# Tuning a helical minibinder against a chemotaxis protein

The binder covered a mostly helical surface of a chemotaxis protein from Alphaproteobacteria, where alanines and larger nonpolar side chains lay alongside polar residues and several arginines. The binder itself was a 67-residue miniprotein with three helices.

Target sequence: MTLTPQTATNRIIRELCESETELDRTLARSASLLATIAQSRVDAGASFADGQVAIMRLVRSISSLTDARADLARTHGELRRIGEERADVILPHESTGSLEAIDSDLAAQAA

Starting binder sequence: MEPDFDAMSFDEATTYYLLRFAAAVKAGDWERAARAKDKLLRDVAAKAREEGTPDGRIFVRESEELQ

Modelled complex:
Amino acid sequence: MTLTPQTATNRIIRELCESETELDRTLARSASLLATIAQSRVDAGASFADGQVAIMRLVRSISSLTDARADLARTHGELRRIGEERADVILPHESTGSLEAIDSDLAAQAA
Amino acid sequence: MEPDFDAMSFDEATTYYLLRFAAAVKAGDWERAARAKDKLLRDVAAKAREEGTPDGRIFVRESEELQ
């Protein structure tokens, strides 16, 4: 009994979800840092205005991370679409009751 | 209520839109985040040019480099 293609798909999706989670944590921390800096300007008056370079570079960094997150989400959608296509094809030919499924399982395992 | 942007100083507008950008990012609302960023790079930068302070000039320079 081999689920090698399904095992590989599950591992890929798990690693992708872990990557999305870590990126979301980084985005949340970076956004919180930006909010802290912005609020500190209010609390301390204009004393933190000298940090304009750092603030704007943080804005750029977060913006780049949001672009990367959007691309990662597109990767996730494409990989899920591929997985659903292969699961639909493989599931109807499951190895548990079909002689043809034995050959299909070997081919899927080799792929 | 909608804020009166024209009544805001450079410092007020900067703070307001930095906070909106951060909040949009934390919410995963990339479109709202992009709009807040565009407001910073265009309209807040214009306020900075008008004021002409050293801090405003740095903001304008950095905003131009982001575009």

All structures and outcomes here came from a structural model and are plausible predictions that no experiment has checked. Every mutation was in the binder, and each variant was built on, and compared with, the best design so far.

## 1. p.Thr15Gln + p.Phe21Tyr

Both positions lay in the binder's first helix. Thr15 hydrogen-bonded to target Arg41 and touched Val42, while Phe21 rested against target Leu34, Val59 and Ile62. The pair was predicted to strengthen binding and was carried forward.

Gln15 touched target Ala38 and Val42 but lost the hydrogen bond. Tyr21 kept target Leu34 and Ile62 and hydrogen-bonded to the backbone of target Ser63. The backbone of binder Lys26 also gained hydrogen bonds to target Ser98, Leu99 and Glu100. Tyrosine may have helped by adding a polar tip to an aromatic ring, though neither mutation was tested alone.

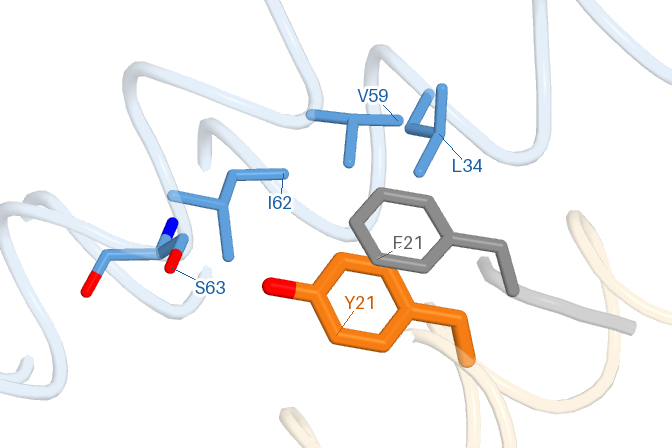
Close-up of p.Phe21Tyr, with the old side chain in gray, the new one in orange, and target Leu34, Val59, Ile62 and Ser63 in blue. In every panel, a dashed line is a polar contact in that particular model; some don't hold up in repeat predictions, and the text doesn't count them.

## 2. p.Ala23Arg + p.Ser63Val

Binder Ala23, in the first helix, had no steady target contact, and binder Ser63, in the third, only grazed target Met56. Computed binding went down, and the variant was dropped.

Arg23 found no lasting partner, and Val63 still just brushed target Met56. The contacts did not explain the loss.

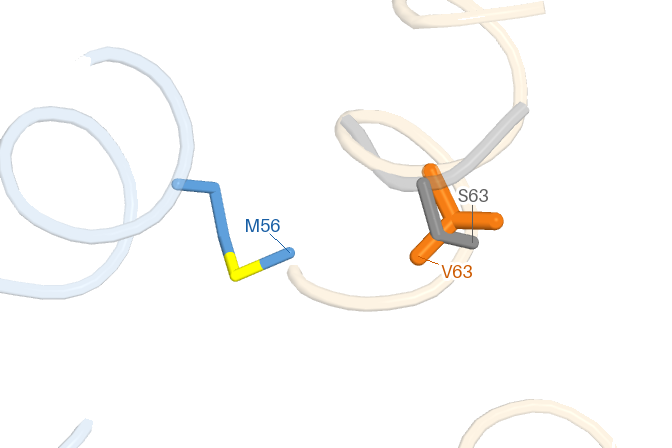
Close-up of p.Ser63Val beside target Met56.

## 3. p.Lys26Glu + p.Asp55Gln

Binder Lys26 touched target Ala31 and Glu100, and its backbone bonded to the target's Ser98–Glu100 stretch. Binder Asp55, in the third helix, lay against target Ala49. The combination was predicted to be neutral and was not kept.

Glu26 only skimmed target Ala28, Ala31 and Ser32, while Gln55 stayed on Ala49. Lysine's contacts therefore seemed dispensable, unless the second mutation made up for them.

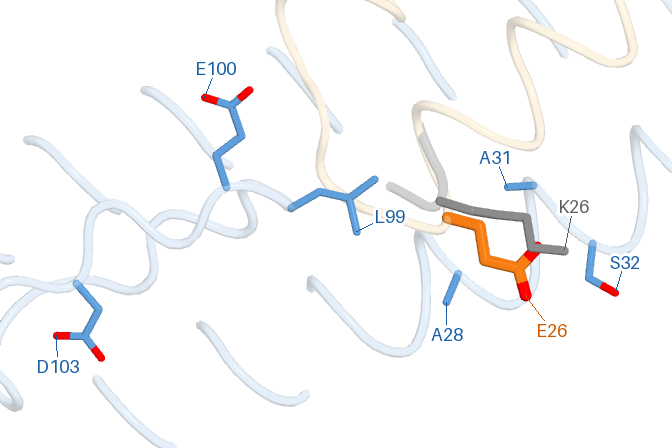
Close-up of p.Lys26Glu with target Ala28, Ala31, Ser32, Leu99 and Glu100.

## 4. p.Leu18Asp + p.Leu41Asp

Binder Leu18, in the first helix, nestled among target Leu34, Ala38 and Ile55. Binder Leu41, in the second, had only a glancing contact with target Met56. Predicted binding was far weaker, and both were discarded.

The model could not place this variant reliably. Burying a charge among nonpolar groups is costly, so Asp18 was a likely cause, although Asp41 may also have disturbed the binder's fold.

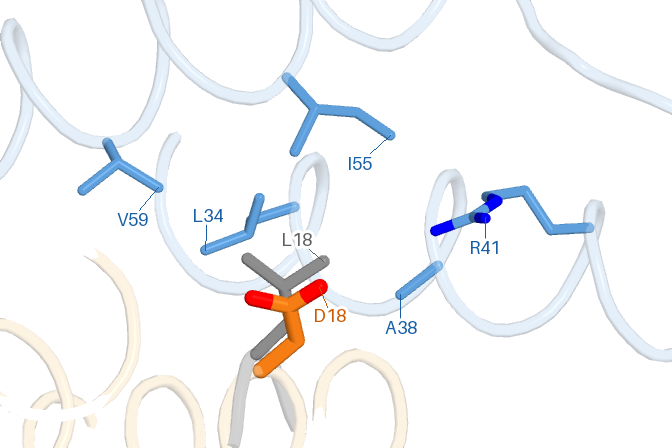
Close-up of p.Leu18Asp, laid onto the earlier design's pose, with target Leu34, Ala38 and Ile55.

## 5. p.Gln15Asn

Binder Gln15 sat against target Ala38 and Val42. Shortening it by one carbon was computed to be favorable, and this variant became the best design so far.

Asn15 hydrogen-bonded to target Arg41 and touched both it and Val42, while binder Ala22 gained contact with target Leu34. The shorter side chain probably held its amide oxygen at a better distance from the arginine.

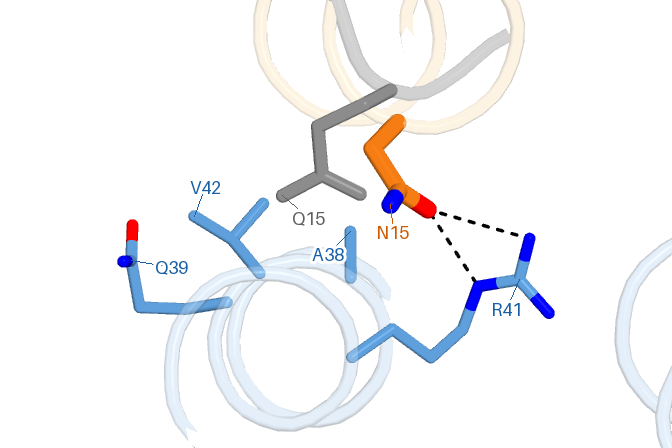
Close-up of p.Gln15Asn with target Ala38, Gln39, Arg41 and Val42.

## 6. p.Leu19Gly + p.Tyr21Arg

In the first helix, binder Leu19 covered target Ala35, Ala38 and Gln39. Binder Tyr21 met target Leu34, Ile62 and the Ser63 backbone. These mutations were predicted to be strongly deleterious and were rejected.

No dependable binding arrangement emerged. Glycine removes a side chain and tends to loosen helices, while arginine would bring charge to a nonpolar patch. Either could have been responsible.

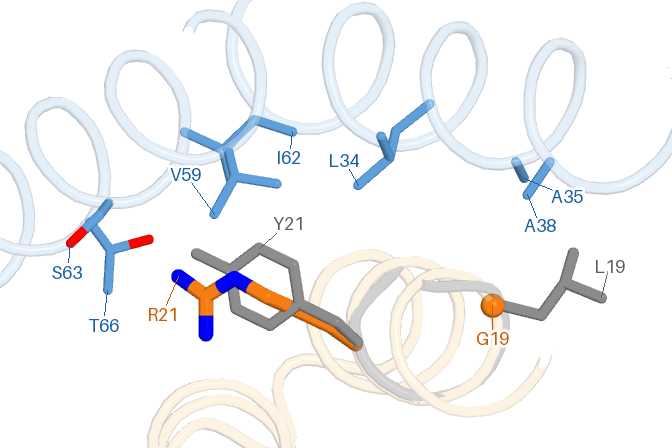
Close-up of p.Leu19Gly + p.Tyr21Arg, laid onto the earlier design's pose, with target Leu34, Ala35, Ala38, Ile62 and Ser63.

## 7. p.Leu18Ile

This mutation exchanged binder Leu18, seated against target Leu34, Ala38 and Ile55, for its isomer. Computed binding went down sharply, so leucine stayed.

Ile18 touched the same residues, but binder Asn15 lost its hold on target Arg41, and binder Lys26 its backbone bond to target Ser98. New contacts from binder Tyr21 to target Val59 and binder Phe59 to target Gln52 did not compensate. Isoleucine branches closer to the backbone and may have shifted how the helix sat, suggesting that this site needed the right shape as well as nonpolar character.

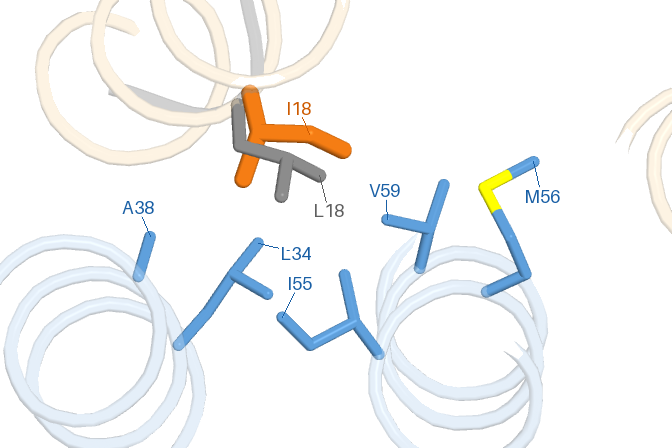
Close-up of p.Leu18Ile with target Leu34, Ala38, Ile55, Met56 and Val59.

## 8. p.Phe10Met + p.Tyr21Trp

Binder Phe10, early in the first helix, lightly brushed target Gln52. Binder Tyr21 touched target Leu34 and Ile62 and bonded to the Ser63 backbone. The variant was predicted to weaken binding and was set aside.

Met10 remained marginal. Trp21 spread across target Leu34, Val59, Ile62 and Ser63 without the hydrogen bond. Binder Ala22 lost target Leu34, and binder Val25 lost target Ile62, so the larger ring may have propped its neighbors away. Salt bridges gained elsewhere did not offset the loss.

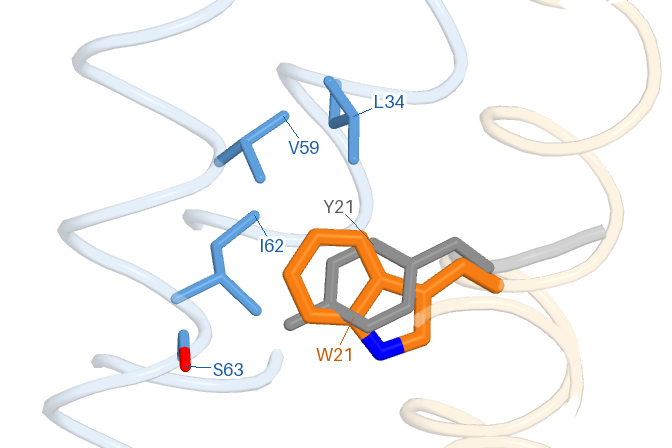
Close-up of p.Tyr21Trp with target Leu34, Val59, Ile62 and Ser63.

## 9. p.Glu62Ala + p.Ser63Tyr

In the third helix, binder Glu62 lay on target Val53 and Met56 and formed a salt bridge with Arg57. Binder Ser63 scarcely reached target Met56. The pair was computed to be unfavorable and was not retained.

Ala62 kept only target Met56, and Tyr63 made no stable contact. Losing glutamate's reach and charge was a plausible cause, but both variants that replaced binder Ser63 had fared worse, so that position may have contributed.

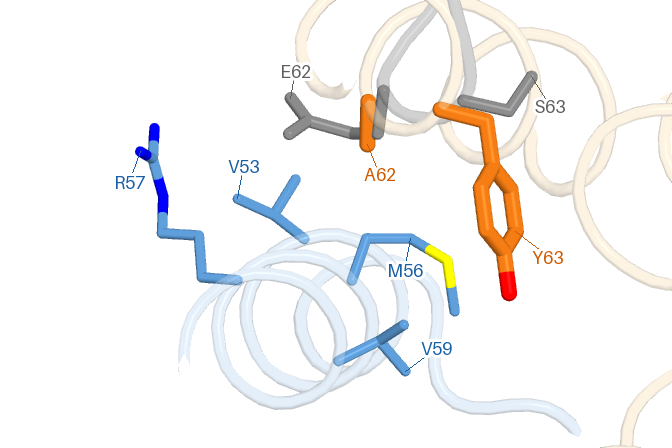
Close-up of p.Glu62Ala + p.Ser63Tyr with target Val53, Met56, Arg57 and Val59.

## 10. p.Ala22Gln + p.Ile58Leu

Binder Ala22, in the first helix, fitted against target Ala31, Leu34 and Ala35. Binder Ile58, in the third, touched target Gln52. Predicted binding was much weaker, and neither mutation was kept.

The variant's position on the target was uncertain. An alanine facing other alanines lets helices approach closely, so glutamine probably lacked room, although the effect of Leu58 could not be separated.

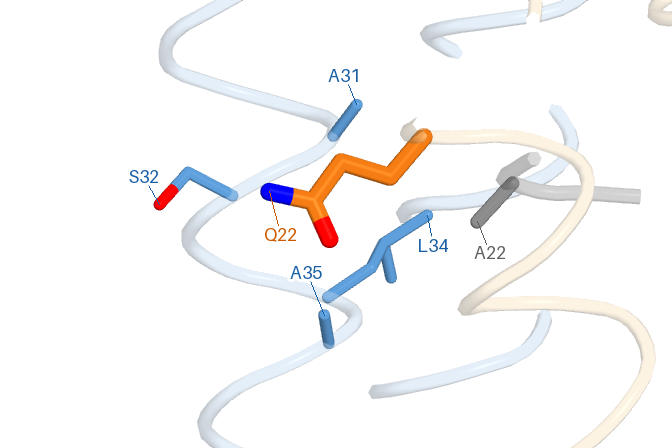
Close-up of p.Ala22Gln with target Ala31, Ser32, Leu34 and Ala35.

## 11. p.Lys26Val + p.Gly28Pro

Binder Lys26 touched target Ala31 and Glu100 and made backbone bonds to Ser98 and Leu99. Binder Gly28, in the loop after the first helix, skirted target Gly97 and Ser98. Together the mutations were predicted to weaken binding greatly, and they were dropped.

Val26 touched only target Ala28, and Pro28 had no steady partner. Binder Asn15 lost packing against target Arg41, as did binder Trp30 against target Arg69. Since variant 3 tolerated losing the lysine, the likelier cause was backbone strain from rigid proline or branched valine.

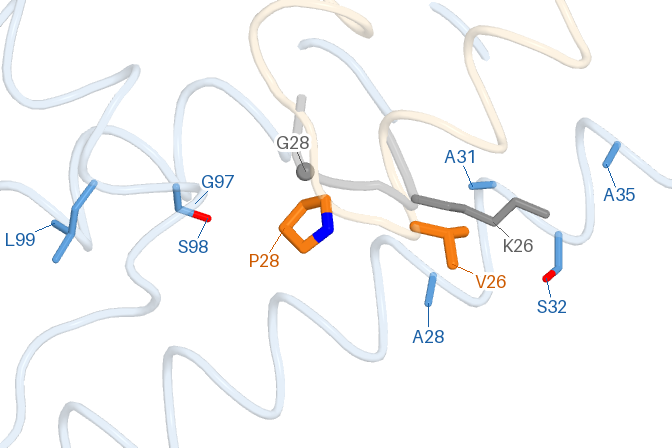
Close-up of p.Lys26Val + p.Gly28Pro with target Ala28, Ala31, Gly97, Ser98 and Leu99.

## 12. p.Leu18Asp + p.Ala22Pro

Binder Leu18 contacted target Leu34, Ala38 and Ile55. One helical turn along, binder Ala22 met target Ala31, Leu34 and Ala35. The variant was computed to be highly unfavorable and was discarded.

The model found no convincing way to dock it. Aspartate again put charge at a nonpolar site, and proline, which cannot donate a backbone hydrogen bond, probably disrupted the helix.

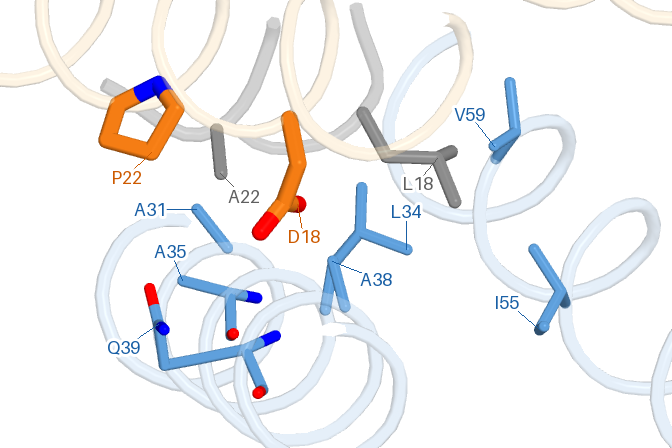
Close-up of p.Leu18Asp + p.Ala22Pro, laid onto the earlier design's pose, with target Ala31, Leu34, Ala35, Ala38 and Ile55.

## 13. p.Asn15Ala

Binder Asn15 hydrogen-bonded to target Arg41 and leaned on both Arg41 and Val42. Trimming it to alanine was predicted to be deleterious, so asparagine remained.

Ala15 hardly reached target Val42 and no longer engaged Arg41. Polar contacts gained by the third helix did not make up the difference. This single mutation suggested that a polar partner for the arginine was valuable.

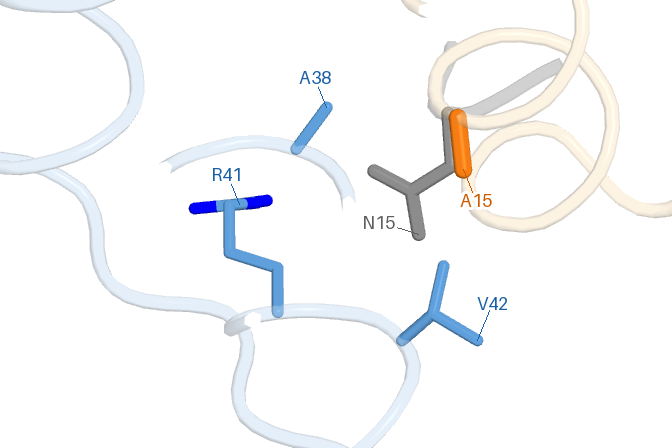
Close-up of p.Asn15Ala with target Ala38, Arg41 and Val42.

## 14. p.Thr14Gln + p.Asn15Asp

In the first helix, binder Thr14 only grazed target Arg41, while Asn15 hydrogen-bonded to it and touched target Val42. Computed binding went up, and both mutations joined the best design so far.

Gln14 hydrogen-bonded to target Gln52. Asp15 kept asparagine's packing and formed a salt bridge with target Arg41, as binder Asp11 now did too. Binder Ile58 and Phe59 gained contacts with target Val53 and Gln52, respectively. Aspartate probably supplied a complementary charge in nearly the same shape, but the longer reach of Gln14 may share the credit.

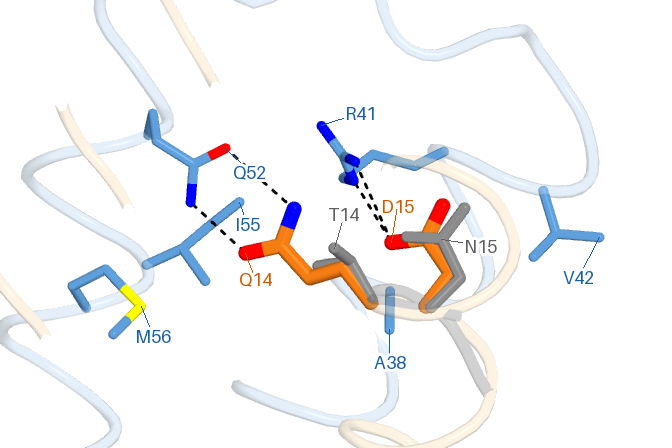
Close-up of p.Thr14Gln + p.Asn15Asp with target Arg41, Val42, Gln52 and Ile55.

## 15. p.Phe10Glu + p.Tyr21Trp

Binder Phe10 lay just within reach of target Gln52, and binder Tyr21 rested on target Leu34 and Ile62. Predicted binding was weaker, and the variant was not adopted.

Glu10 had no consistent contact. Trp21 added target Val59 and Ser63, but binder Leu18, Ala22 and Val25 lost target Ile55, Leu34 and Ile62, respectively. The resemblance to variant 8 pointed to crowding by tryptophan, though both variants also removed binder Phe10.

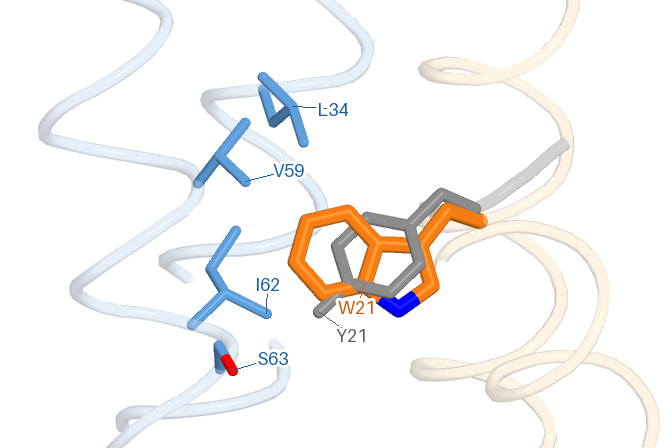
Close-up of p.Tyr21Trp with target Leu34, Val59, Ile62 and Ser63.

## 16. p.Ala27Met + p.Ile58Thr

Binder Ala27, ending the first helix, brushed target Gly97 and Ser98. Binder Ile58 lay against target Gln52 and Val53. Computed binding was essentially unchanged, and the pair was not kept.

Met27 stayed peripheral, and Thr58 preserved both contacts. Threonine branches as isoleucine does, which may have been enough here.

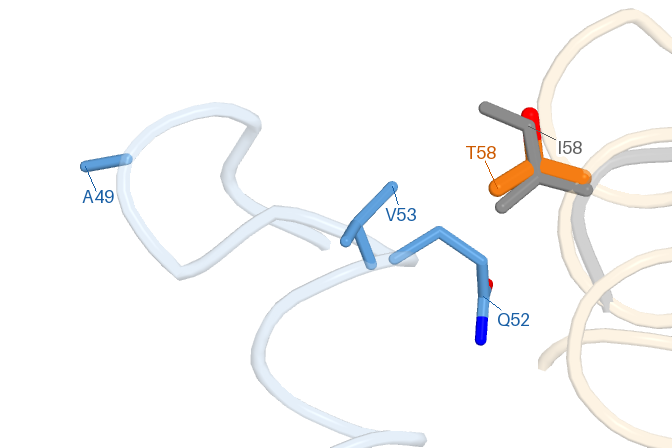
Close-up of p.Ile58Thr with target Ala49, Gln52 and Val53.

## What the predictions favored on this target

Variant 14 was the best design overall. It differed from the start by p.Thr14Gln + p.Thr15Asp + p.Phe21Tyr, and its predicted binding was far stronger, with a confidently modelled interface.

Final binder sequence: MEPDFDAMSFDEAQDYYLLRYAAAVKAGDWERAARAKDKLLRDVAAKAREEGTPDGRIFVRESEELQ

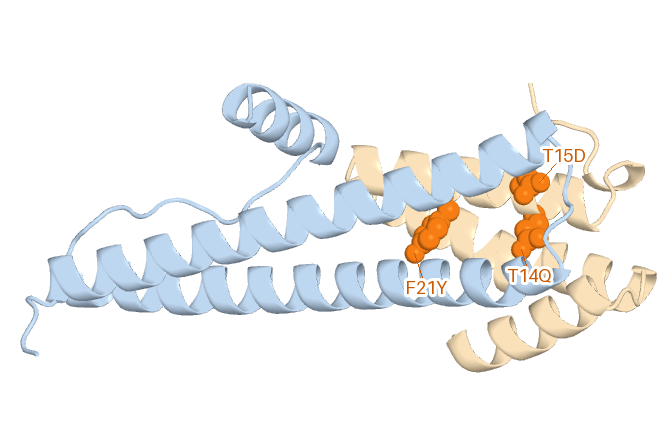
The whole final complex, with the target in pale blue, the binder in pale orange, and side chains that differ from the start as orange spheres.

The predictions favored a closely fitting, nonpolar face on the binder's first helix. Leu18, against target Leu34, Ala38 and Ile55, had the clearest support, since even isoleucine was costly. Paired mutations suggested keeping leucine at binder position 19, a small alanine at 22, and tyrosine rather than tryptophan or arginine at 21.

Beside this core, the model preferred a short polar or acidic side chain at binder position 15 for target Arg41. The best combination placed Asp15 alongside binder Asp11, with Gln14 reaching target Gln52. The binder's third helix covered target Gln52, Val53, Met56 and Arg60 through Ile58, Phe59, Glu62, Glu65 and Leu66, though none was tested alone. Binder positions 26, 27, 55 and 58 each tolerated at least one substitution.

The predictions argued against charge in the nonpolar core, extra bulk where the helices met closely, glycine or proline within the first helix, and proline in the loop after it.